Reshaping a nanobody against a phage repressor domain

A helical leucine lies at the centre of the site considered here, on a bacteriophage CI repressor helix-turn-helix domain-containing protein from Pseudomonas. The binder is a nanobody, numbered sequentially along its chain. All structures and outcomes below are model predictions, untested by experiment.

Target sequence: MNSQLLTPVLARLKLLTGSETDVQLARAMKVSPQTLSSWKVRDSIPYSLCVDLASQHGCSLDWLLLGKQDDSLAVQSQNDWESDMLGRLRELSHTDRQSVQLHIEDKQRIRQLERQLQDLAKRSSAAQ

Starting nanobody: EVQLVESGGGLVQAGGSLRLSCAASGSISNIDIVGWYRQAPGKQRVVVASIDNDGNIFYSNSVKGRFTISRDNAKNTVYLQMNSLKPEDTAVYYCWLMLNYEDGYWGQGTQVTVSS

Here is the predicted structure of the unmutated complex.
Amino acid sequence: MNSQLLTPVLARLKLLTGSETDVQLARAMKVSPQTLSSWKVRDSIPYSLCVDLASQHGCSLDWLLLGKQDDSLAVQSQNDWESDMLGRLRELSHTDRQSVQLHIEDKQRIRQLERQLQDLAKRSSAAQ
Amino acid sequence: EVQLVESGGGLVQAGGSLRLSCAASGSISNIDIVGWYRQAPGKQRVVVASIDNDGNIFYSNSVKGRFTISRDNAKNTVYLQMNSLKPEDTAVYYCWLMLNYEDGYWGQGTQVTVSS
Repeated sequence: MNSQLLTPVLARLKLLTGSETDVQLARAMKVSPQTLSSWKVRDSIPYSLCVDLASQHGCSLDWLLLGKQDDSLAVQSQNDWESDMLGRLRELSHTDRQSVQLHIEDKQRIRQLERQLQDLAKRSSAAQ
Repeated sequence: EVQLVESGGGLVQAGGSLRLSCAASGSISNIDIVGWYRQAPGKQRVVVASIDNDGNIFYSNSVKGRFTISRDNAKNTVYLQMNSLKPEDTAVYYCWLMLNYEDGYWGQGTQVTVSS
């Protein structure tokens, strides 16, 4: 069973601890490799350990758990941009806001389809 | 089978800038996360910056606003632009990457020395 929720969290935990492998990560988190393997089987996030490591390393839980941009620098830049964008949206009519929303959804769909094509290309190359 | 080569380190005065490069070679595909670490004398190696394949960036508190990580996928190269350098930034800087969300690989390290 693939661990869709856990896999990227483990990657960021490896980044924080400087671990090259799952065994090294388990050692760094002071758990057995079998415990880490059971998390992968259950797709289970070790939230308590994540809180501890985020506190020790000064990173946000949003980044560690969800992959969202680190809030310290992104908040400064993103708040300015988001505040400007929200102001512009508030000046639009209801109908115009709906049009902008549809355009955003189109762009998101295109990006999703591009990722799916890249994944298919990788599987085709790997199969050869 | 993956090799990472860092470059761009050296001696610089406080307030100065350096740009580190990390070139990846070998059997590299599906790089999910790339990071820069540093190890000051007598201290543990710690992460300073990372970038993932969606463009999400992490910076440690000690370098936020001064360091910028970027990548050039065509060259399989990652950069760390270091501005407003302080003597506290003196360390060996290591490039690190993760393939397929599983295994990480380290470079050999490059020395950065910031004189006051």

That leucine, target L15, meets binder Y37, V47, S50 and W96, and Y37 also hydrogen bonds to its backbone. On one side, the binder's CDR3 follows the target helix from T7 to K14 and reaches the loop bearing E20. On the other, CDR2 faces target C59, W63 and the loop from G67 to D70. Each trial applies its swaps together to the working design, the best one so far.

Trial 1. With F58L and W96L installed, the nanobody is predicted to be an inferior binder. Binder F58, in CDR2, originally rests against target C59, W63 and D70, while W96, in CDR3, covers target K14 and L15. The variant cannot be placed reliably on the target, so its contacts are unknown. Leucine keeps both positions hydrophobic, but may be too small to replace a broad, flat ring at one or both. The starting design stays.

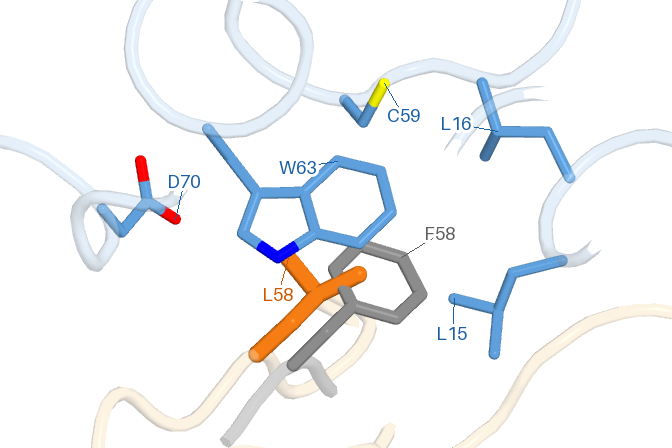
F58L near target L15, C59, W63 and D70, with the old side chain in gray, the new one in orange and target residues in blue. Here and below, any dashes link polar atoms that lie close in one sampled model; only those that persist from model to model count as bonds in the text.

Trial 2. When S50R and I57L are applied, the modelled hold on the target weakens greatly. Both positions lie in CDR2, where S50 sits against target L15 and I57 against target Q69. No dependable binding arrangement emerges. Isoleucine to leucine is a modest change of shape, whereas arginine brings length and charge to a spot beside a hydrophobic side chain. S50R is thus the more natural suspect, though unproven, and both swaps are dropped.

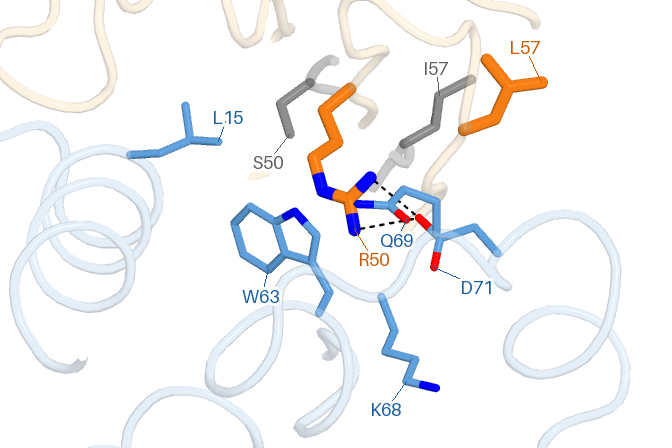
S50R and I57L, with target L15, W63, K68 and Q69.

Trial 3. The next swaps are F58T and G104S, and the result is predicted to bind more loosely than the working design. Threonine removes the ring that meets target C59, W63 and D70. Serine adds a small side chain in CDR3, where the binder's G104 backbone hydrogen bonds to that of target E20. The variant's position is uncertain, but as in trial 1, a loss accompanies a smaller residue at binder position 58. Neither swap is kept.

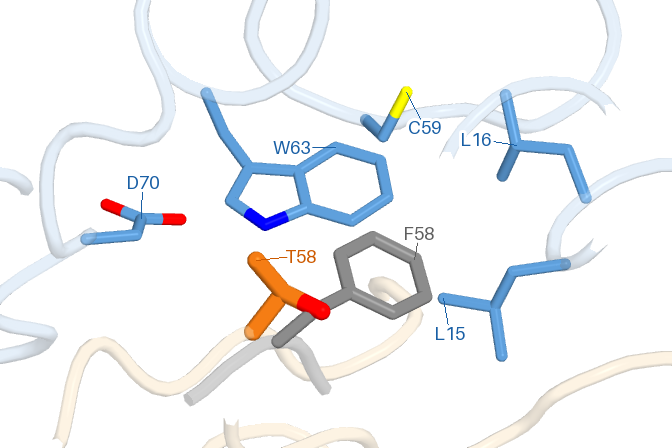
F58T, with target L15, C59, W63 and D70.

Trial 4. The predicted effect of I57Q, M98D and D103E is weaker binding. Beforehand, binder I57 leans on target Q69, M98 in CDR3 lies across target A11 and K14, and D103 only grazes target K14 and E20. The new contacts cannot be established. Aspartate might seem a good partner for a lysine, but it is short and costly to bury, and probably replaces methionine's nonpolar surface poorly. The other swaps may contribute too, and all are set aside.

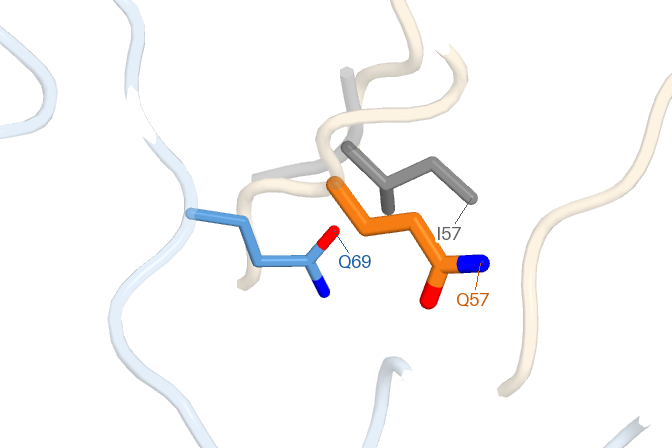
I57Q beside target Q69.

Trial 5. With N56D, F58H and Y101D installed, the nanobody is expected to be a far inferior binder. In the working design, N56 in CDR2 hydrogen bonds to the backbone of target G67, F58 meets the patch around target W63, and Y101 in CDR3 covers target T7, P8 and A11. The model finds no trustworthy fit for the variant. Two new negative charges and a smaller, more polar ring could each unsettle these contacts. The working design is unchanged.

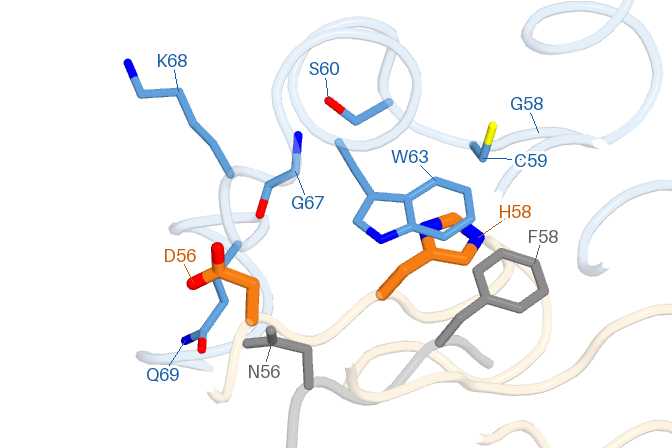
F58H and N56D, with target C59, W63, G67 and Q69.

Trial 6. When N56W, Y59L and G104K are applied, predicted binding weakens sharply. Binder Y59, in CDR2, has only a glancing contact with target D70. The other swaps put large side chains where binder N56 and G104 hydrogen bond to the target's backbone, at G67 and E20 respectively. Crowding by tryptophan or an ill-placed lysine charge is conceivable, but with no reliable structure the cause remains open. None is carried forward.

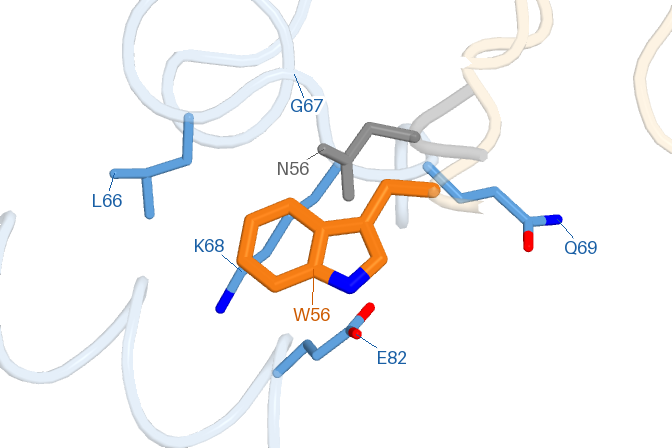
N56W, with target L66, G67, K68 and Q69.

Trial 7. The pair under evaluation is S50Y and D103A, and the computed binding is much looser than that of the working design. Alanine removes a binder side chain that scarcely reaches target K14 and E20, while tyrosine greatly enlarges one that already touches target L15. Again the complex is poorly defined. Both large replacements for binder S50 have now accompanied heavy losses, suggesting that there is little room beside the leucine. The pair is discarded.

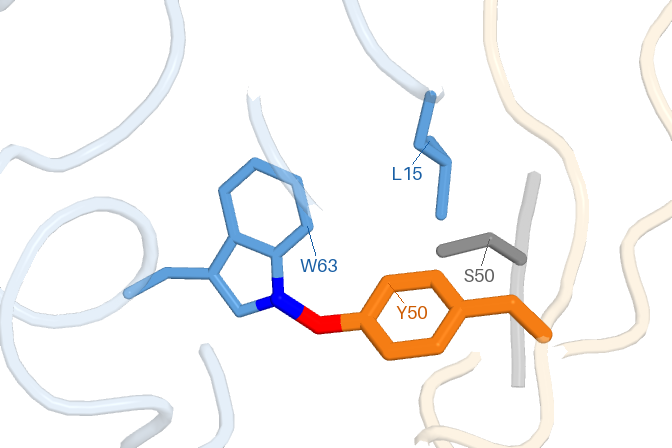
S50Y, with target L15 and W63.

Trial 8. The predicted effect of F58Y, Y101S and D103N is that binding gets neither stronger nor weaker. Binder Y58 keeps the ring against target C59 and W63, though not D70. S101 gives up the tyrosine's coverage of target T7, P8 and A11, merely brushing T7 and K14, and N103 stays peripheral. The salt bridge from binder K64 to target D70 disappears, as does the hydrogen bond from binder W106 to target E20. The contacts do not explain why these losses cost so little. With no gain, the starting design remains.

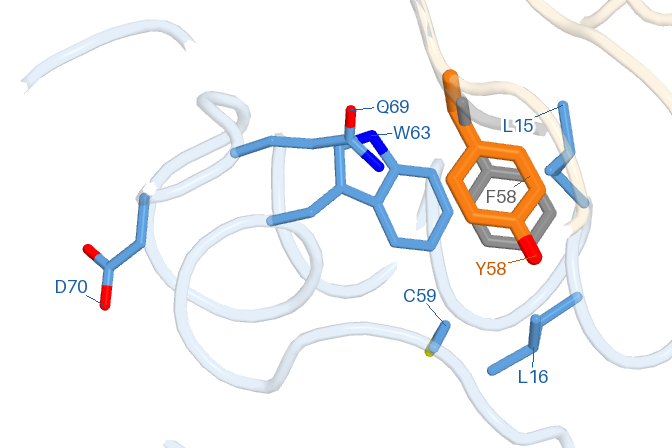
F58Y, with target C59, W63, Q69 and D70.

Trial 9. With G55L and F58Y installed, the nanobody is modelled as a roughly equivalent binder. In CDR2, position 55 goes from slight contact with target Q69 to a hydrogen bond made through the binder's backbone. Y58 again meets target C59 and W63 without D70, and binder I33, in CDR1, gains contact with target L15. Tyrosine appears to be an acceptable substitute for phenylalanine, but the added contacts bring no clear advantage, and the swaps are not retained.

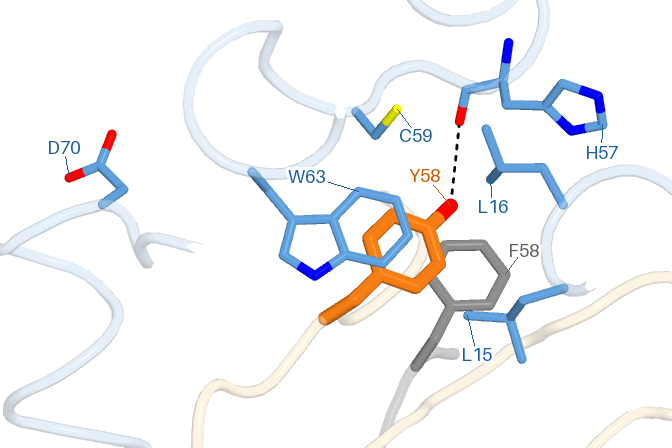
F58Y, with target L15, H57, C59, W63 and D70.

Trial 10. When D103E and G104F are applied, the predicted association strengthens. Binder E103 makes no lasting contact. F104 exchanges glycine's backbone hydrogen bond for side-chain contact with target K14 and E20, whose methylene groups can support a ring despite their charged tips. Elsewhere, binder N56 settles against target Q69 and F58 against target L16, while binder I33, S50 and W96 ease away from target A11, L15 and K14 respectively. The gain may therefore reflect a shift of the whole interface as well as the new ring. This variant becomes the working design.

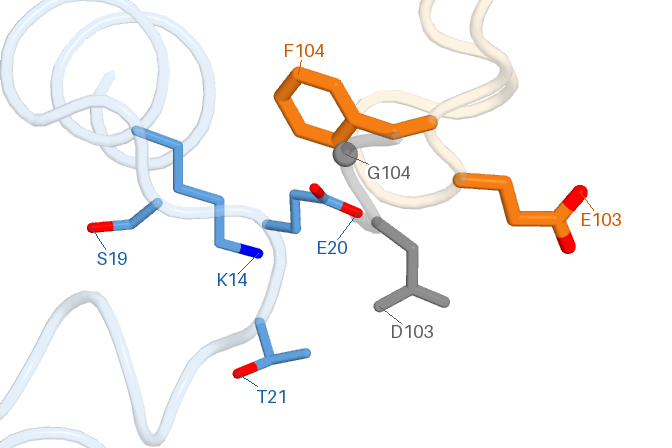
G104F and D103E, with target K14, S19, E20 and T21.

Trial 11. Here the swaps are Y101L and F104K, and the product is predicted to be a looser binder than the working design. Binder L101 still covers target T7, P8 and A11. K104 trades the ring's contacts for hydrogen bonds to the backbone of target K14 and S19, and binder F58 gains contact with target L15. These additions may not repay the lost aromatic surface or the cost of bringing one lysine close to another. Binder Y101 and F104 stay.

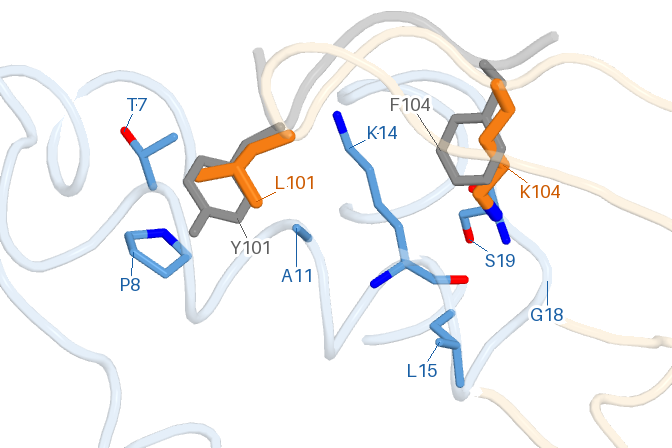
Y101L and F104K, with target T7, P8, A11, K14 and S19.

Trial 12. The predicted effect of I33L and F104A is stronger binding. In the working design, binder I33 only skims target A11 and R12, whereas leucine, branching farther from the backbone, fits against both and against L15. A104 restores the backbone pairing with target E20. Binder S50 returns to target L15, and W96 regains target K14 and hydrogen bonds to the backbone of S19. Binder F58 loses target L16, and W106 its hydrogen bond to target E20. A closer fit around the helix plausibly outweighs these losses, and both swaps enter the working design.

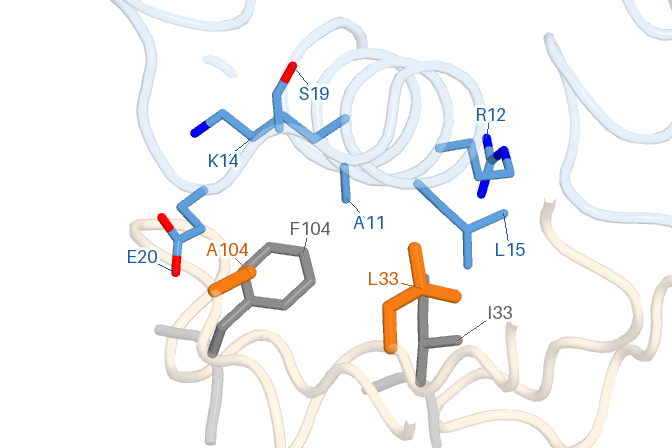
I33L and F104A, with target A11, R12, K14, L15 and E20.

Trial 13. With L33A, M98L and A104F installed, the nanobody is expected to be a markedly inferior binder. The swaps shorten the side chain spanning target A11, R12 and L15, put a branched one where methionine meets target A11 and K14, and return a ring to the position paired with target E20. No credible complex results. Since binder F104 belongs to the improved design of trial 10, the trouble may lie in lost helix contacts or in the combination. All three are rejected.

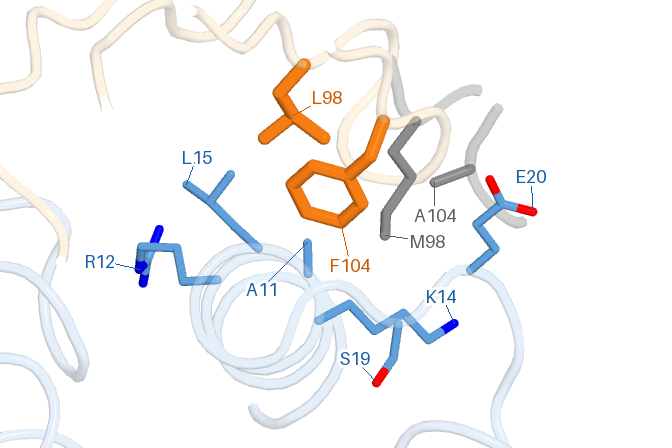
A104F and M98L, with target A11, K14, L15 and E20.

Trial 14. When N56S and Y105K are applied, predicted binding persists essentially unchanged. Binder S56 keeps the hydrogen bond to the backbone of target G67, though it loses asparagine's additional close contact there. Position 105, in CDR3, hardly reaches target E20 as either tyrosine or lysine, so the opposite charges yield no salt bridge. A small, neutral polar residue seems sufficient at binder position 56. The working design stands.

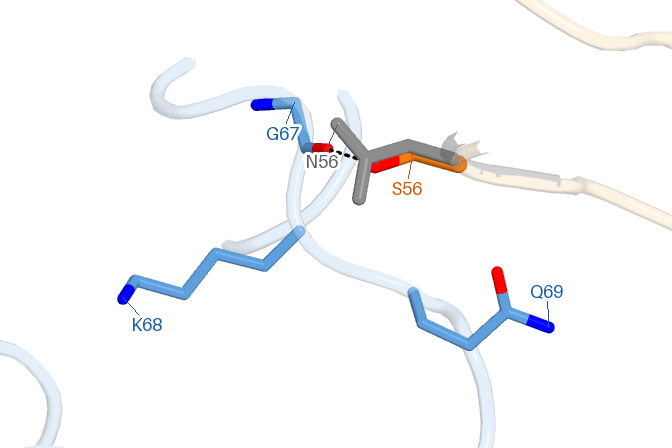
N56S, with target G67, K68 and Q69.

Trial 15. The swaps evaluated are F58Y, Y59N and E103N, and the result is predicted to bind more tightly than the working design. Binder F58 by now meets target C59 and W63, and tyrosine extends that contact to D70. N59 lightly touches target D70, where Y59 had no steady contact. N103 remains at the fringe of target E20 and T21, but sheds a negative charge that E20 may repel. Because F58Y also appears in two level trials, the gain probably depends on its partners or on earlier changes. All three are kept.

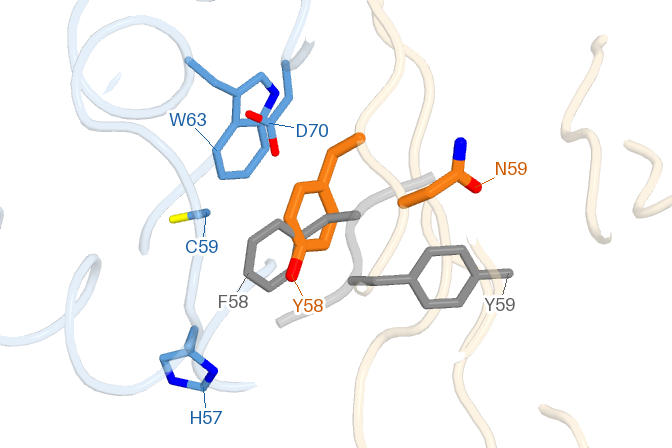
F58Y and Y59N, with target H57, C59, W63 and D70.

This design is the best overall. It differs from the start by I33L, F58Y, Y59N, D103N and G104A, and is predicted to bind far better, although its modelled interface is only moderately certain.

Final nanobody: EVQLVESGGGLVQAGGSLRLSCAASGSISNIDLVGWYRQAPGKQRVVVASIDNDGNIYNSNSVKGRFTISRDNAKNTVYLQMNSLKPEDTAVYYCWLMLNYENAYWGQGTQVTVSS

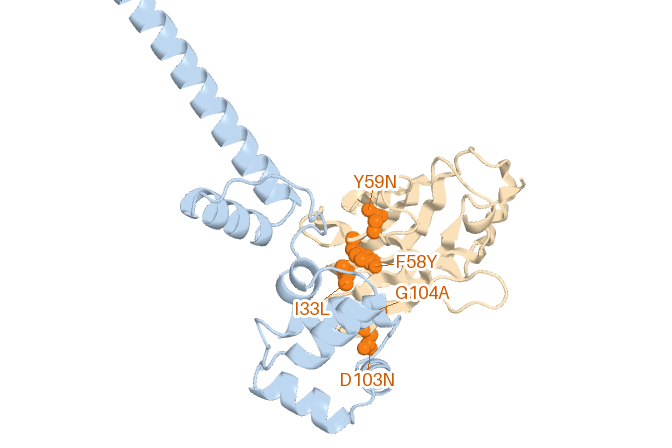
The final complex, with the target in pale blue, the binder in pale orange and the side chains that differ from the start as orange spheres.

No swap is tested alone, so the preferences of single positions are inferences. The predictions favor a close, largely nonpolar enclosure of target A11, K14 and L15, built from binder L33, Y37, V47, W96 and M98, with a small residue at position 50. Target C59 and W63 are best met by phenylalanine or tyrosine at binder position 58. Binder Y101 covers target T7 and P8, though a variant with serine there holds level.

Around this core, the favored design relies on backbone hydrogen bonds. Binder N56, for which serine can stand in, reaches target G67, the backbone of binder I57 meets target Q69 and D70, and that of E102 meets target K14. Alanine at binder position 104 pairs with target E20 beside the ring of binder W106, while phenylalanine there suits only some combinations. The predictions argue against bulk at binder position 50, smaller side chains at 33, 58 or 96, aspartate at 56, 98 or 101, and lysine at 104.